The target was the integration host factor beta-subunit from Alphaproteobacteria.

Target sequence: MSKAVSKKDLVSWLKKHNQGMSLNKLEEVIDIFFSEIATALVCGDRVELRGFGSMVVRKRGEKVARNPKTNQKIEVGNKGSLYFRPSKELVKQLNKSANDN

Starting nanobody (VHH), numbered sequentially along the chain: QVQLQESGGGLVQPGGSLRLSCAASGSTSSHYLTGWYRQAPGKQREPVAISRINGGAIYAEPVKGRFTISRDNAQNKVYLQMNSLKPEDTAVYYCWLLDIPLRDLSWGQGTQVTVSS

The two are predicted to dock like this:
């Protein structure tokens, strides 16, 4: 089972390459980055990160479900699905890693 | 799945205050984001605030210093305290939850906030 990369791992890596910034500031930058991505997605925008990929939320139609016990309609809240499409560059990098093994 | 229900909207005069509530039911994964957006008729959705389970908050510029997002984890509720309200704040306010591992965005029915004299 592979090891998961955490936010702490990313902060540590950034600190090694940006010695002039505090750990707190670096963590804040990471938080802002992902929060801005989430904000854009929630507001219906497409997020494009050149060389990495794109993200978008697709709305699903409002669904009315039935309680299987009573057969009464239950209103289901509004939903959207998050889709990620990797860039060609990312796909190439991932395929190089697999071949080098 | 999570279901969200907003409440606490209403009609208020400029300079007034309102507190919105968002009740969450159902289950989420261990990694999600939650917050508020707003939408006036014929306009695009506008971000308001983002809150994390155990972290701080991020606010859109038009509401900084006037709005405060908070959480009650024991009751599964998220709040938006809105002070110094302006006519420009008139909109339907929605709470939302983005479940990252499940790739699901949920929002409720919204609650109307109207600021006028």
């Amino acid at each position: 089972m592979s090891k998961a990369v955490s936010k702490k791992d990313l902060v540590s890596w950034l600190k090694k390459h940006n010695q002039g910034m505090s750990l707190n500031k670096l963590e804040e930058v990471i938080d802002i980055f992902f929060s801005e991505i989430a904000t854009a997605l929630v507001c219906g925008d497409r997020v494009e990160l050149r060389g990495f990929g794109s993200m978008v939320v697709r709305k699903r139609g409002e669904k009315v479900a039935r309680n299987p016990k009573t057969n009464q309609k239950i209103e289901v809240g509004n939903k959207g699905s998050l889709y990620f499409r990797p860039s060609k560059e990312l796909v190439k990098q991932l395929n190089k890693s697999a071949n080098d093994n | 799945q999570v279901q969200l229900q907003e409440s606490g909207g209403g009609l208020v005069q400029p300079g007034g205050s309102l507190r919105l509530s968002c009740a969450a039911s159902g289950s989420t994964s261990s990694h999600y984001l939650t917050g508020w957006y707003r939408q006036a008729p014929g306009k695009q959705r506008e971000p308001v605030a983002i809150s994390r389970i155990n972290g701080g908050a991020i606010y859109a510029e038009p509401v900084k210093g006037r709005f405060t997002i908070s959480r009650d984890n024991a009751q599964n509720k998220v709040y938006l305290q809105m002070n110094s309200l302006k006519p420009e704040d008139t909109a339907v306010y929605y709470c939302w939850l983005l479940d990252i591992p499940l790739r699901d965005l949920s929002w409720g029915q919204g609650t109307q906030v109207t600021v006028s004299s």

The structures and binding changes described here were all predicted by computer, and none was measured.

The first candidate, R52K/L98Y, was predicted to bind much more weakly than the starting nanobody. R52 in CDR2 had formed a salt bridge with target D31 while lying near the like charge of target K7, and L98 in CDR3 had just grazed target A38. The variant could not be placed reliably, so no new contacts could be read. Lysine has a shorter reach than arginine and tyrosine needs more room than leucine, and either might have mattered. The starting design remained the parent sequence.

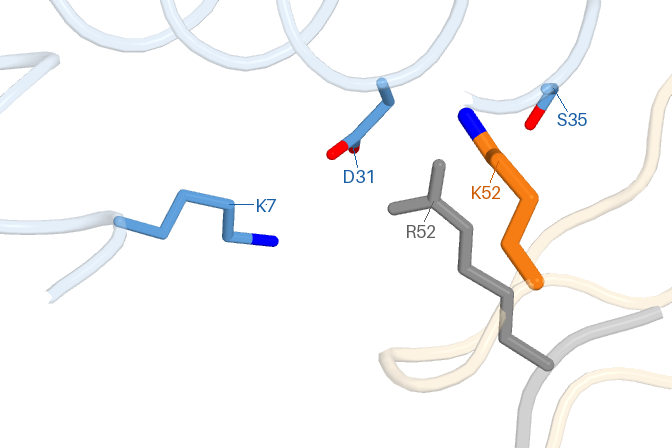
R52K laid onto the earlier design's pose near target K7, D31 and S35, with the old side chain gray, the new one orange and target residues blue. In every panel, a dashed line is a polar contact in that particular model; the description keeps to bonds found in a majority of the models.

L33Y/I58Y increased predicted affinity. In CDR1, L33 had hardly reached target A38, whereas Y33 packed against it. In CDR2, Y58 kept the contact that isoleucine had made with target I32 and extended it to S35. Both rings thus lay against a target helix, where the small alanine and serine side chains plausibly left space for a broad aromatic group. The two replacements could not be credited separately, and both entered the parent sequence.

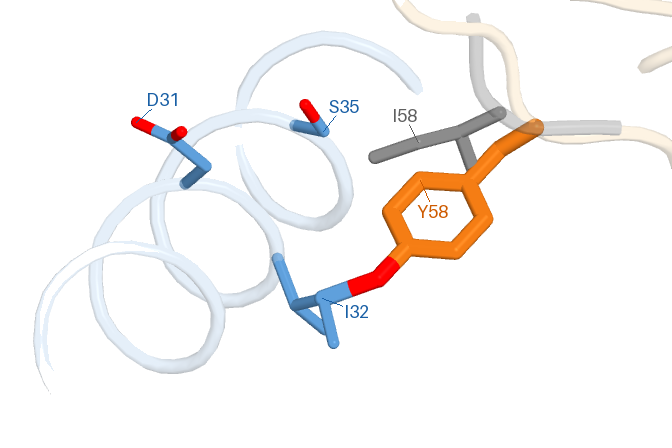
I58Y beside target D31, I32 and S35.

For Y33H/Y58L, the predicted effect was negative. H33 still packed against target A38 and added F34, while L58 held target I32 but lost S35. The shorter reach at binder position 58 may have been costly, as may the smaller, more polar ring at 33. The parent sequence kept both tyrosines.

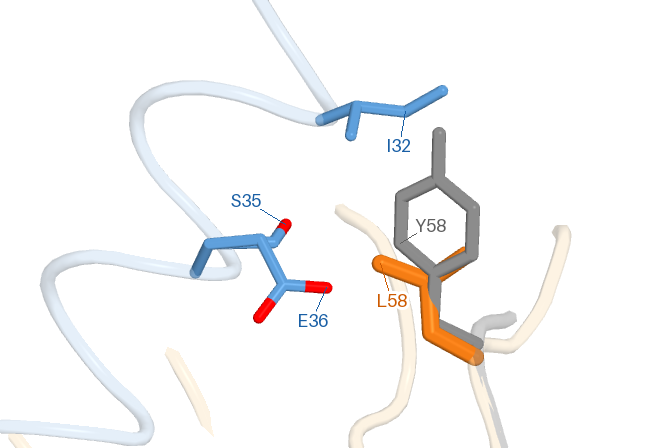
Y58L with target I32, S35 and E36.

R52A/D104E was expected to enhance affinity. In the current parent sequence, R52 no longer formed its salt bridge and only brushed target D31 and S35, so little was given up for an alanine that just skimmed S35. In CDR3, D104 had paired with R60 in a target loop. E104 instead formed a salt bridge with K79 on a target strand and packed against it. The extra methylene of glutamate probably suited this partner, although removing an underused arginine could also have helped. Both replacements were carried forward.

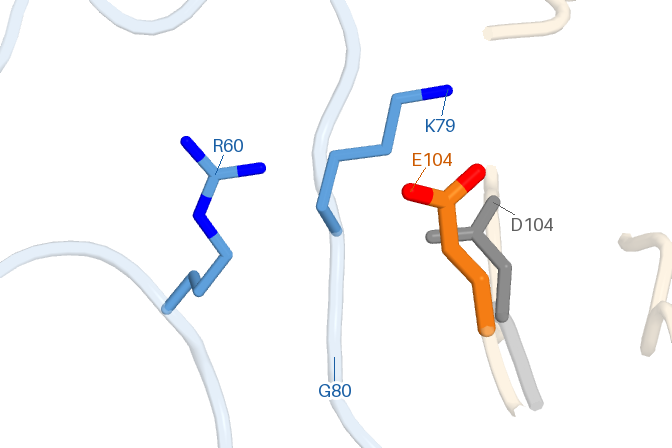
D104E among target R60, K79 and G80.

Predicted affinity decreased with A52G/E104T. G52 made only marginal contact with target D31 and S35, much like the alanine before it. T104, short and uncharged, hydrogen-bonded to target R60 but gave up both the salt bridge and the packing with K79. That loss seemed the likelier cause, though glycine might also have loosened CDR2. The candidate was set aside.

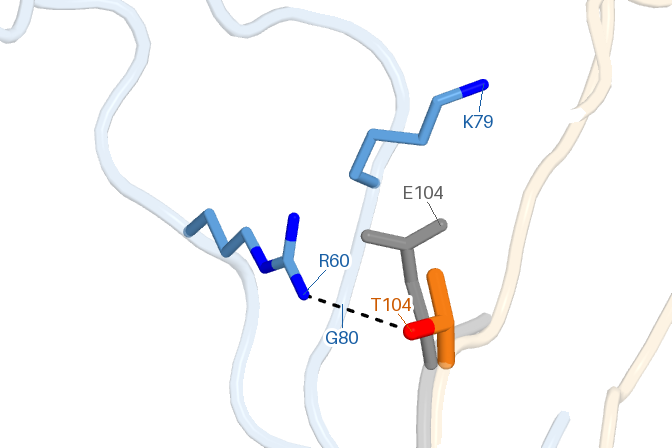
E104T near target R60, K79 and G80.

N54V/Y58R left predicted affinity essentially unchanged. N54 in CDR2 had only skirted target K7 and D31, and V54 made no persistent contact. R58 packed against target I32, as the hydrocarbon part of an arginine can, and traded the S35 contact for a salt bridge with target E36. The new charge pair may have offset the lost packing. The parent sequence stayed as it was.

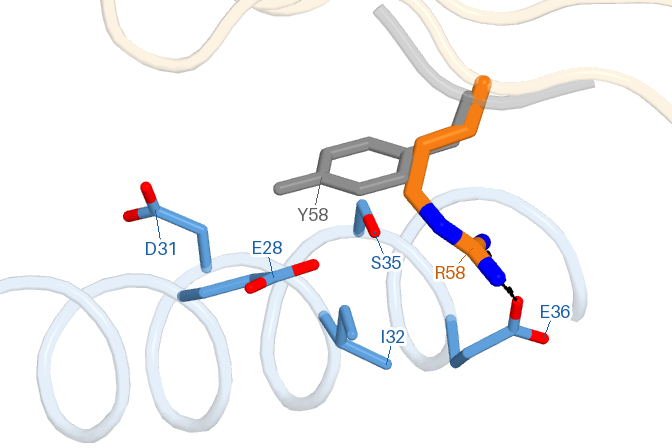
Y58R alongside target E28, D31, I32, S35 and E36.

G55A/L105Y was predicted to weaken binding. A55 in CDR2 packed against target D31, which glycine had scarcely reached. L105 in CDR3 had sat against V42 of the target helix and V57 and G80 of the strands, with a main-chain hydrogen bond to G80. Y105 kept all of this and added a hydrogen bond to the V42 backbone. Elsewhere, binder Q1 gained packing on target K79 and binder L98 on V42, but binder Y37 lost V42 and E104 lost its packing and salt bridge with K79. The larger ring may have shifted its neighbors, and neither replacement was kept.

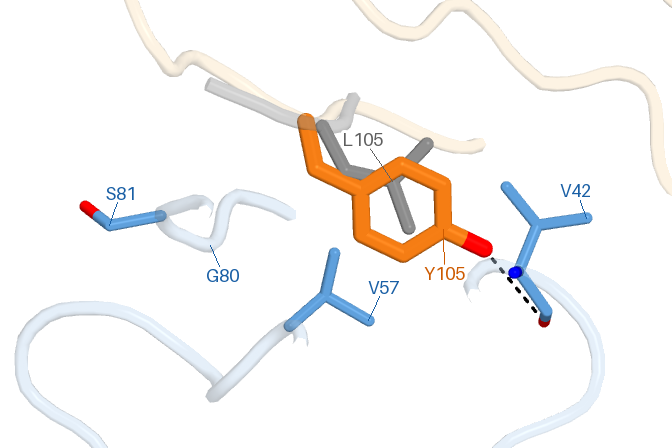
L105Y with target V42, V57, G80 and S81.

With N54V/G55S, the predicted effect was neutral. V54 retained only a glancing contact with target K7, and S55 packed against target D31. A small polar side chain is a reasonable neighbor for aspartate, but this part of CDR2 appeared too peripheral for the added contact to matter. The parent sequence was retained.

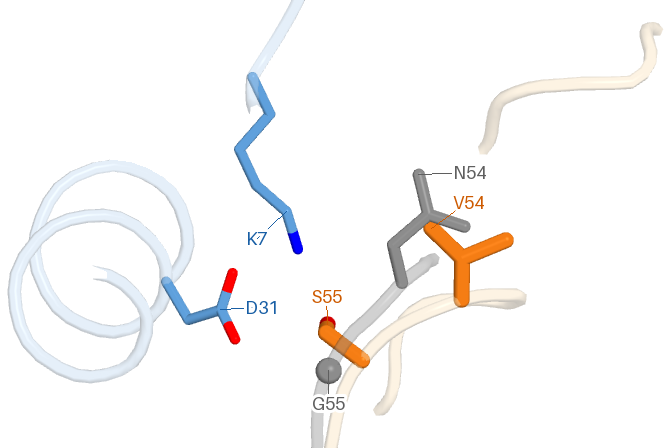
N54V and G55S near target K7 and D31.

N54V/A57T was predicted to bind about as tightly as the parent sequence. V54 again just grazed target K7, and neither alanine nor threonine at binder position 57 in CDR2 made lasting contact with the target. Side chains so little engaged presumably had little to gain or lose. These replacements were not adopted.

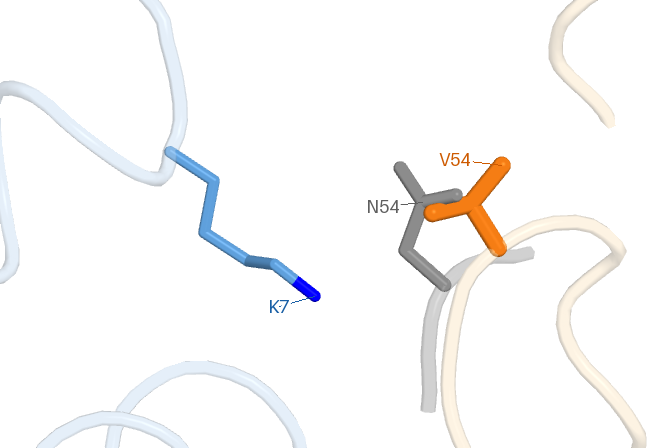
N54V beside target K7.

R103Y/L105Q was expected to reduce affinity sharply. In the parent sequence, the main chains of R103 and L105 in CDR3 had hydrogen-bonded to target L82 and G80, aligning the loop with a target strand. No dependable binding arrangement emerged for the variant. A polar glutamine would be a poor match for the hydrophobic site between target V42 and V57, although the tyrosine's share was not isolated. The candidate was dropped.

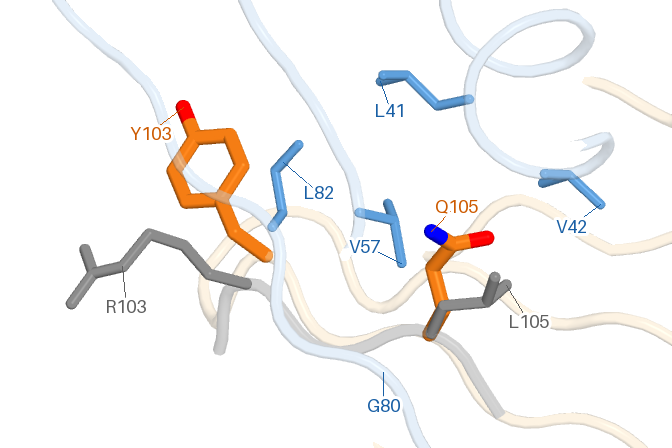
L105Q and R103Y laid onto the earlier design's pose, with target L41, V42, V57, G80 and L82.

L98G/R103H produced a large decrease in predicted affinity. L98 by then packed against target A38, and R103 contributed its backbone hydrogen bond to target L82. The variant's position on the target was too uncertain to give contacts. Histidine could in principle make the same backbone bond, whereas glycine removed the packing side chain and may have made CDR3 too flexible. The parent sequence did not change.

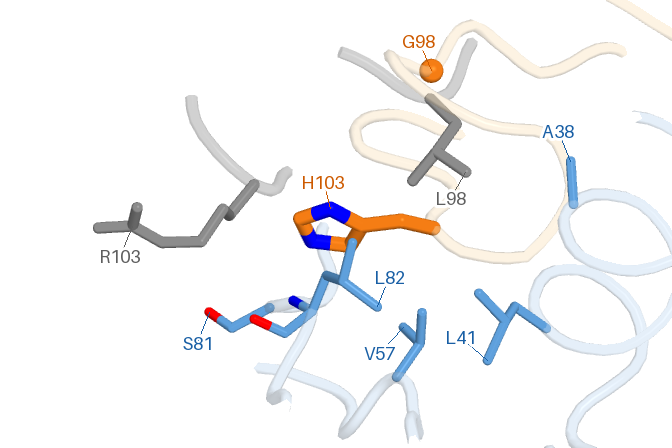
R103H and L98G laid onto the earlier design's pose, with target A38, L41, V57, S81 and L82.

The predicted effect of G55D/L105G was strongly negative, and no reliable complex was obtained. Glycine at binder position 105 removed the side chain that had rested against target V42, V57 and G80. Aspartate at 55 introduced a negative charge where glycine had lain close to target D31. An emptied hydrophobic site and charge repulsion were both plausible causes, and the pair was discarded.

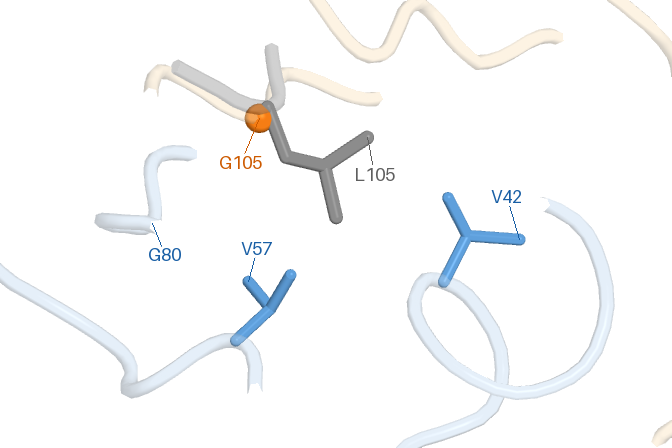
L105G with target V42, V57 and G80.

Y33M/L105I was predicted to weaken binding substantially. M33 packed against target S35 as well as A38. I105 kept target V42, V57 and the backbone bond to G80, but no longer packed against G80, which binder W107 now touched. Binder Y58 also lost target S35, L98 lost A38, and E104 lost its salt bridge with K79. Isoleucine branches closer to the backbone than leucine and may have seated CDR3 differently, though the missing ring at 33 could equally have disturbed the helix contacts. Neither replacement went forward.

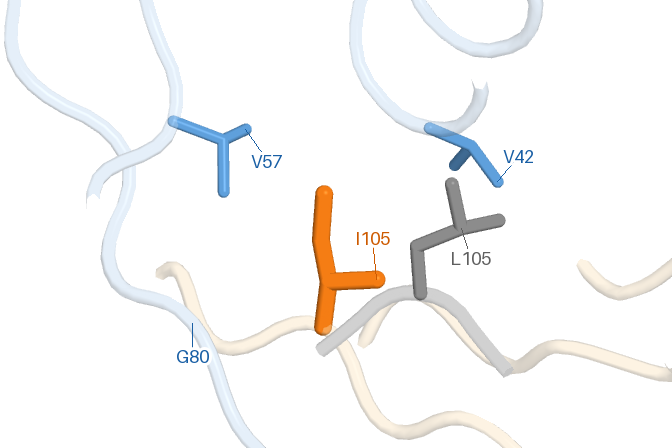
L105I against target V42, V57 and G80.

R103Y/L105W was expected to reduce affinity. Y103 preserved the backbone bond to target L82 and added packing against it. W105 kept leucine's contacts and spread onto target R58 and K59, but binder E104 lost both its packing and its salt bridge with K79. The added bulk seemed to come at the expense of the residue in between. Because Y103 was compatible with a defined complex here, glutamine became the likelier cause of the larger predicted loss with R103Y/L105Q. The parent sequence was kept.

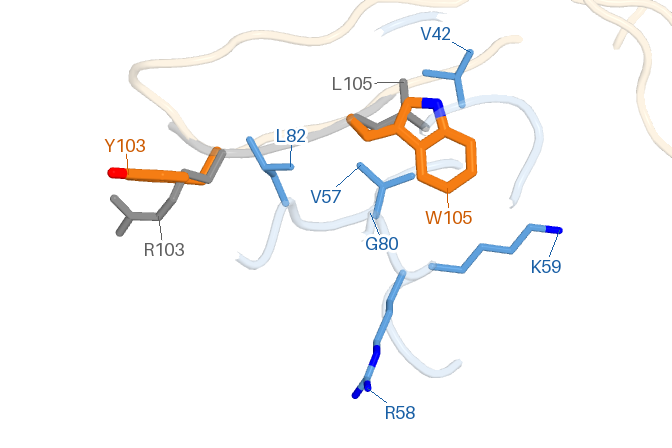
L105W and R103Y with target V42, V57, R58, K59, G80 and L82.

Predicted affinity fell steeply with A52Q/L98Y. A52 had only skimmed target S35, and L98 had packed against target A38. The variant had no trustworthy placement, as with the earlier candidate containing L98Y. That recurrence suggested that tyrosine was too large at binder position 98, though position 52 had changed both times as well. The candidate was not pursued.

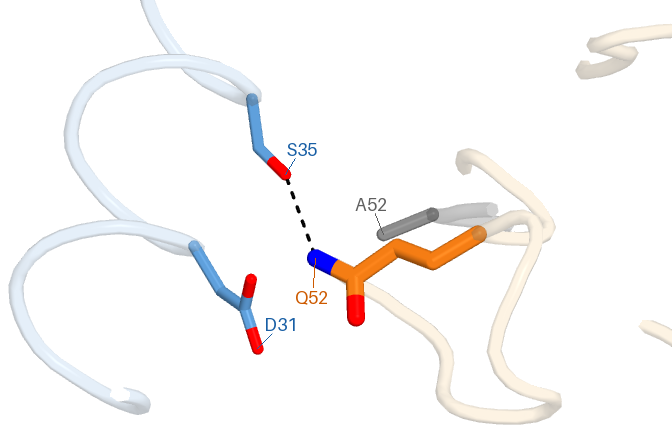
A52Q laid onto the earlier design's pose near target D31 and S35.

R103S/L105Y was predicted to bind more weakly. S103 maintained the main-chain bond to target L82, which evidently did not need arginine. Y105 again kept leucine's contacts and hydrogen-bonded to the backbone of target V42, and binder W107 gained a hydrogen bond to target N78. Yet E104 once more lost its packing and salt bridge with target K79. Seeing this with a different accompanying replacement pointed to Y105 as the probable cause. The parent sequence stood.

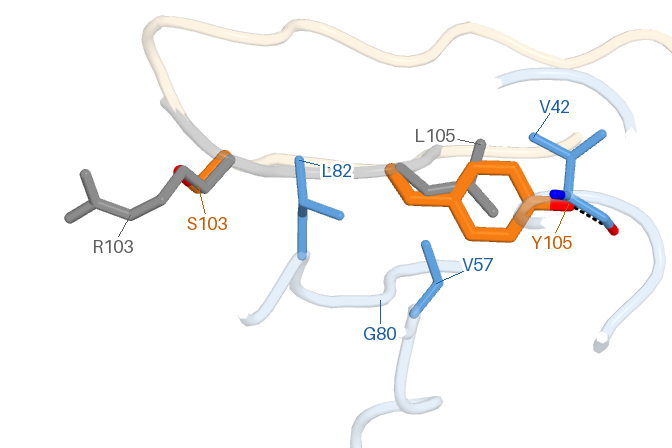
L105Y and R103S with target V42, V57, G80 and L82.

L105F/S106R decreased predicted affinity. F105 reproduced leucine's contacts, while R106 in CDR3 packed against target K79 but lacked the hydrogen bond serine had made to it, and brought a like charge alongside. Binder L98 gained packing on target V42, and W107 a hydrogen bond to N78. However, binder Y37 lost V42, V2 lost its hydrogen bond to target K79, and E104 lost its packing there. Both the ring's bulk and the disturbance around K79 may have contributed, and the candidate was not retained.

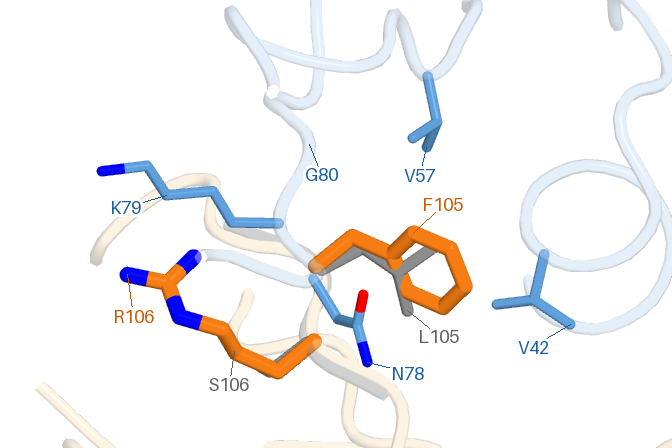
L105F and S106R with target V42, V57, N78, K79 and G80.

The best design overall was L33Y/R52A/I58Y/D104E. It had a confidently modelled interface and was predicted to bind much more tightly than the starting nanobody.

Final sequence: QVQLQESGGGLVQPGGSLRLSCAASGSTSSHYYTGWYRQAPGKQREPVAISAINGGAYYAEPVKGRFTISRDNAQNKVYLQMNSLKPEDTAVYYCWLLDIPLRELSWGQGTQVTVSS

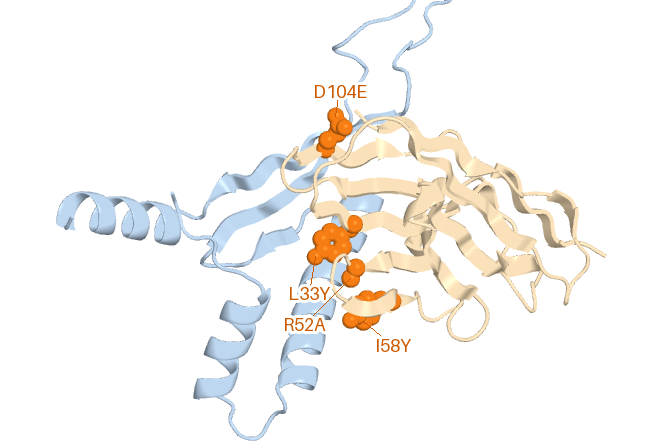
The whole final complex, with the target pale blue, the binder pale orange and the side chains that differ from the start as orange spheres.

The predictions favored a binder that covered the target helix from I32 to C43 while laying CDR3 along the strand from N78 to L82. On the helix, they favored tyrosines at binder positions 33 and 58, with arginine an apparent alternative at 58, and leucine at 98 against target A38. Binder Y37, R45, P47, I50 and W96 completed this surface but were never varied. Alanine sufficed at 52, and the conservative replacements at 54, 55 and 57 offered no predicted gain.

Along the strand, binder positions 103, 105 and 107 supplied main-chain hydrogen bonds. The preferred side chains were leucine at 105, between target V42, V57 and G80, with glutamate at 104 and serine at 106 engaging target K79. Every candidate that replaced L105 was predicted to bind more weakly, whether the new residue was aromatic, polar, beta-branched or glycine, although each carried a second replacement. With the same caveat, the predictions argued against tyrosine or glycine at 98, an acid at 55 beside target D31, a positive charge at 106, and extra contacts gained at the cost of the salt bridge between binder E104 and target K79.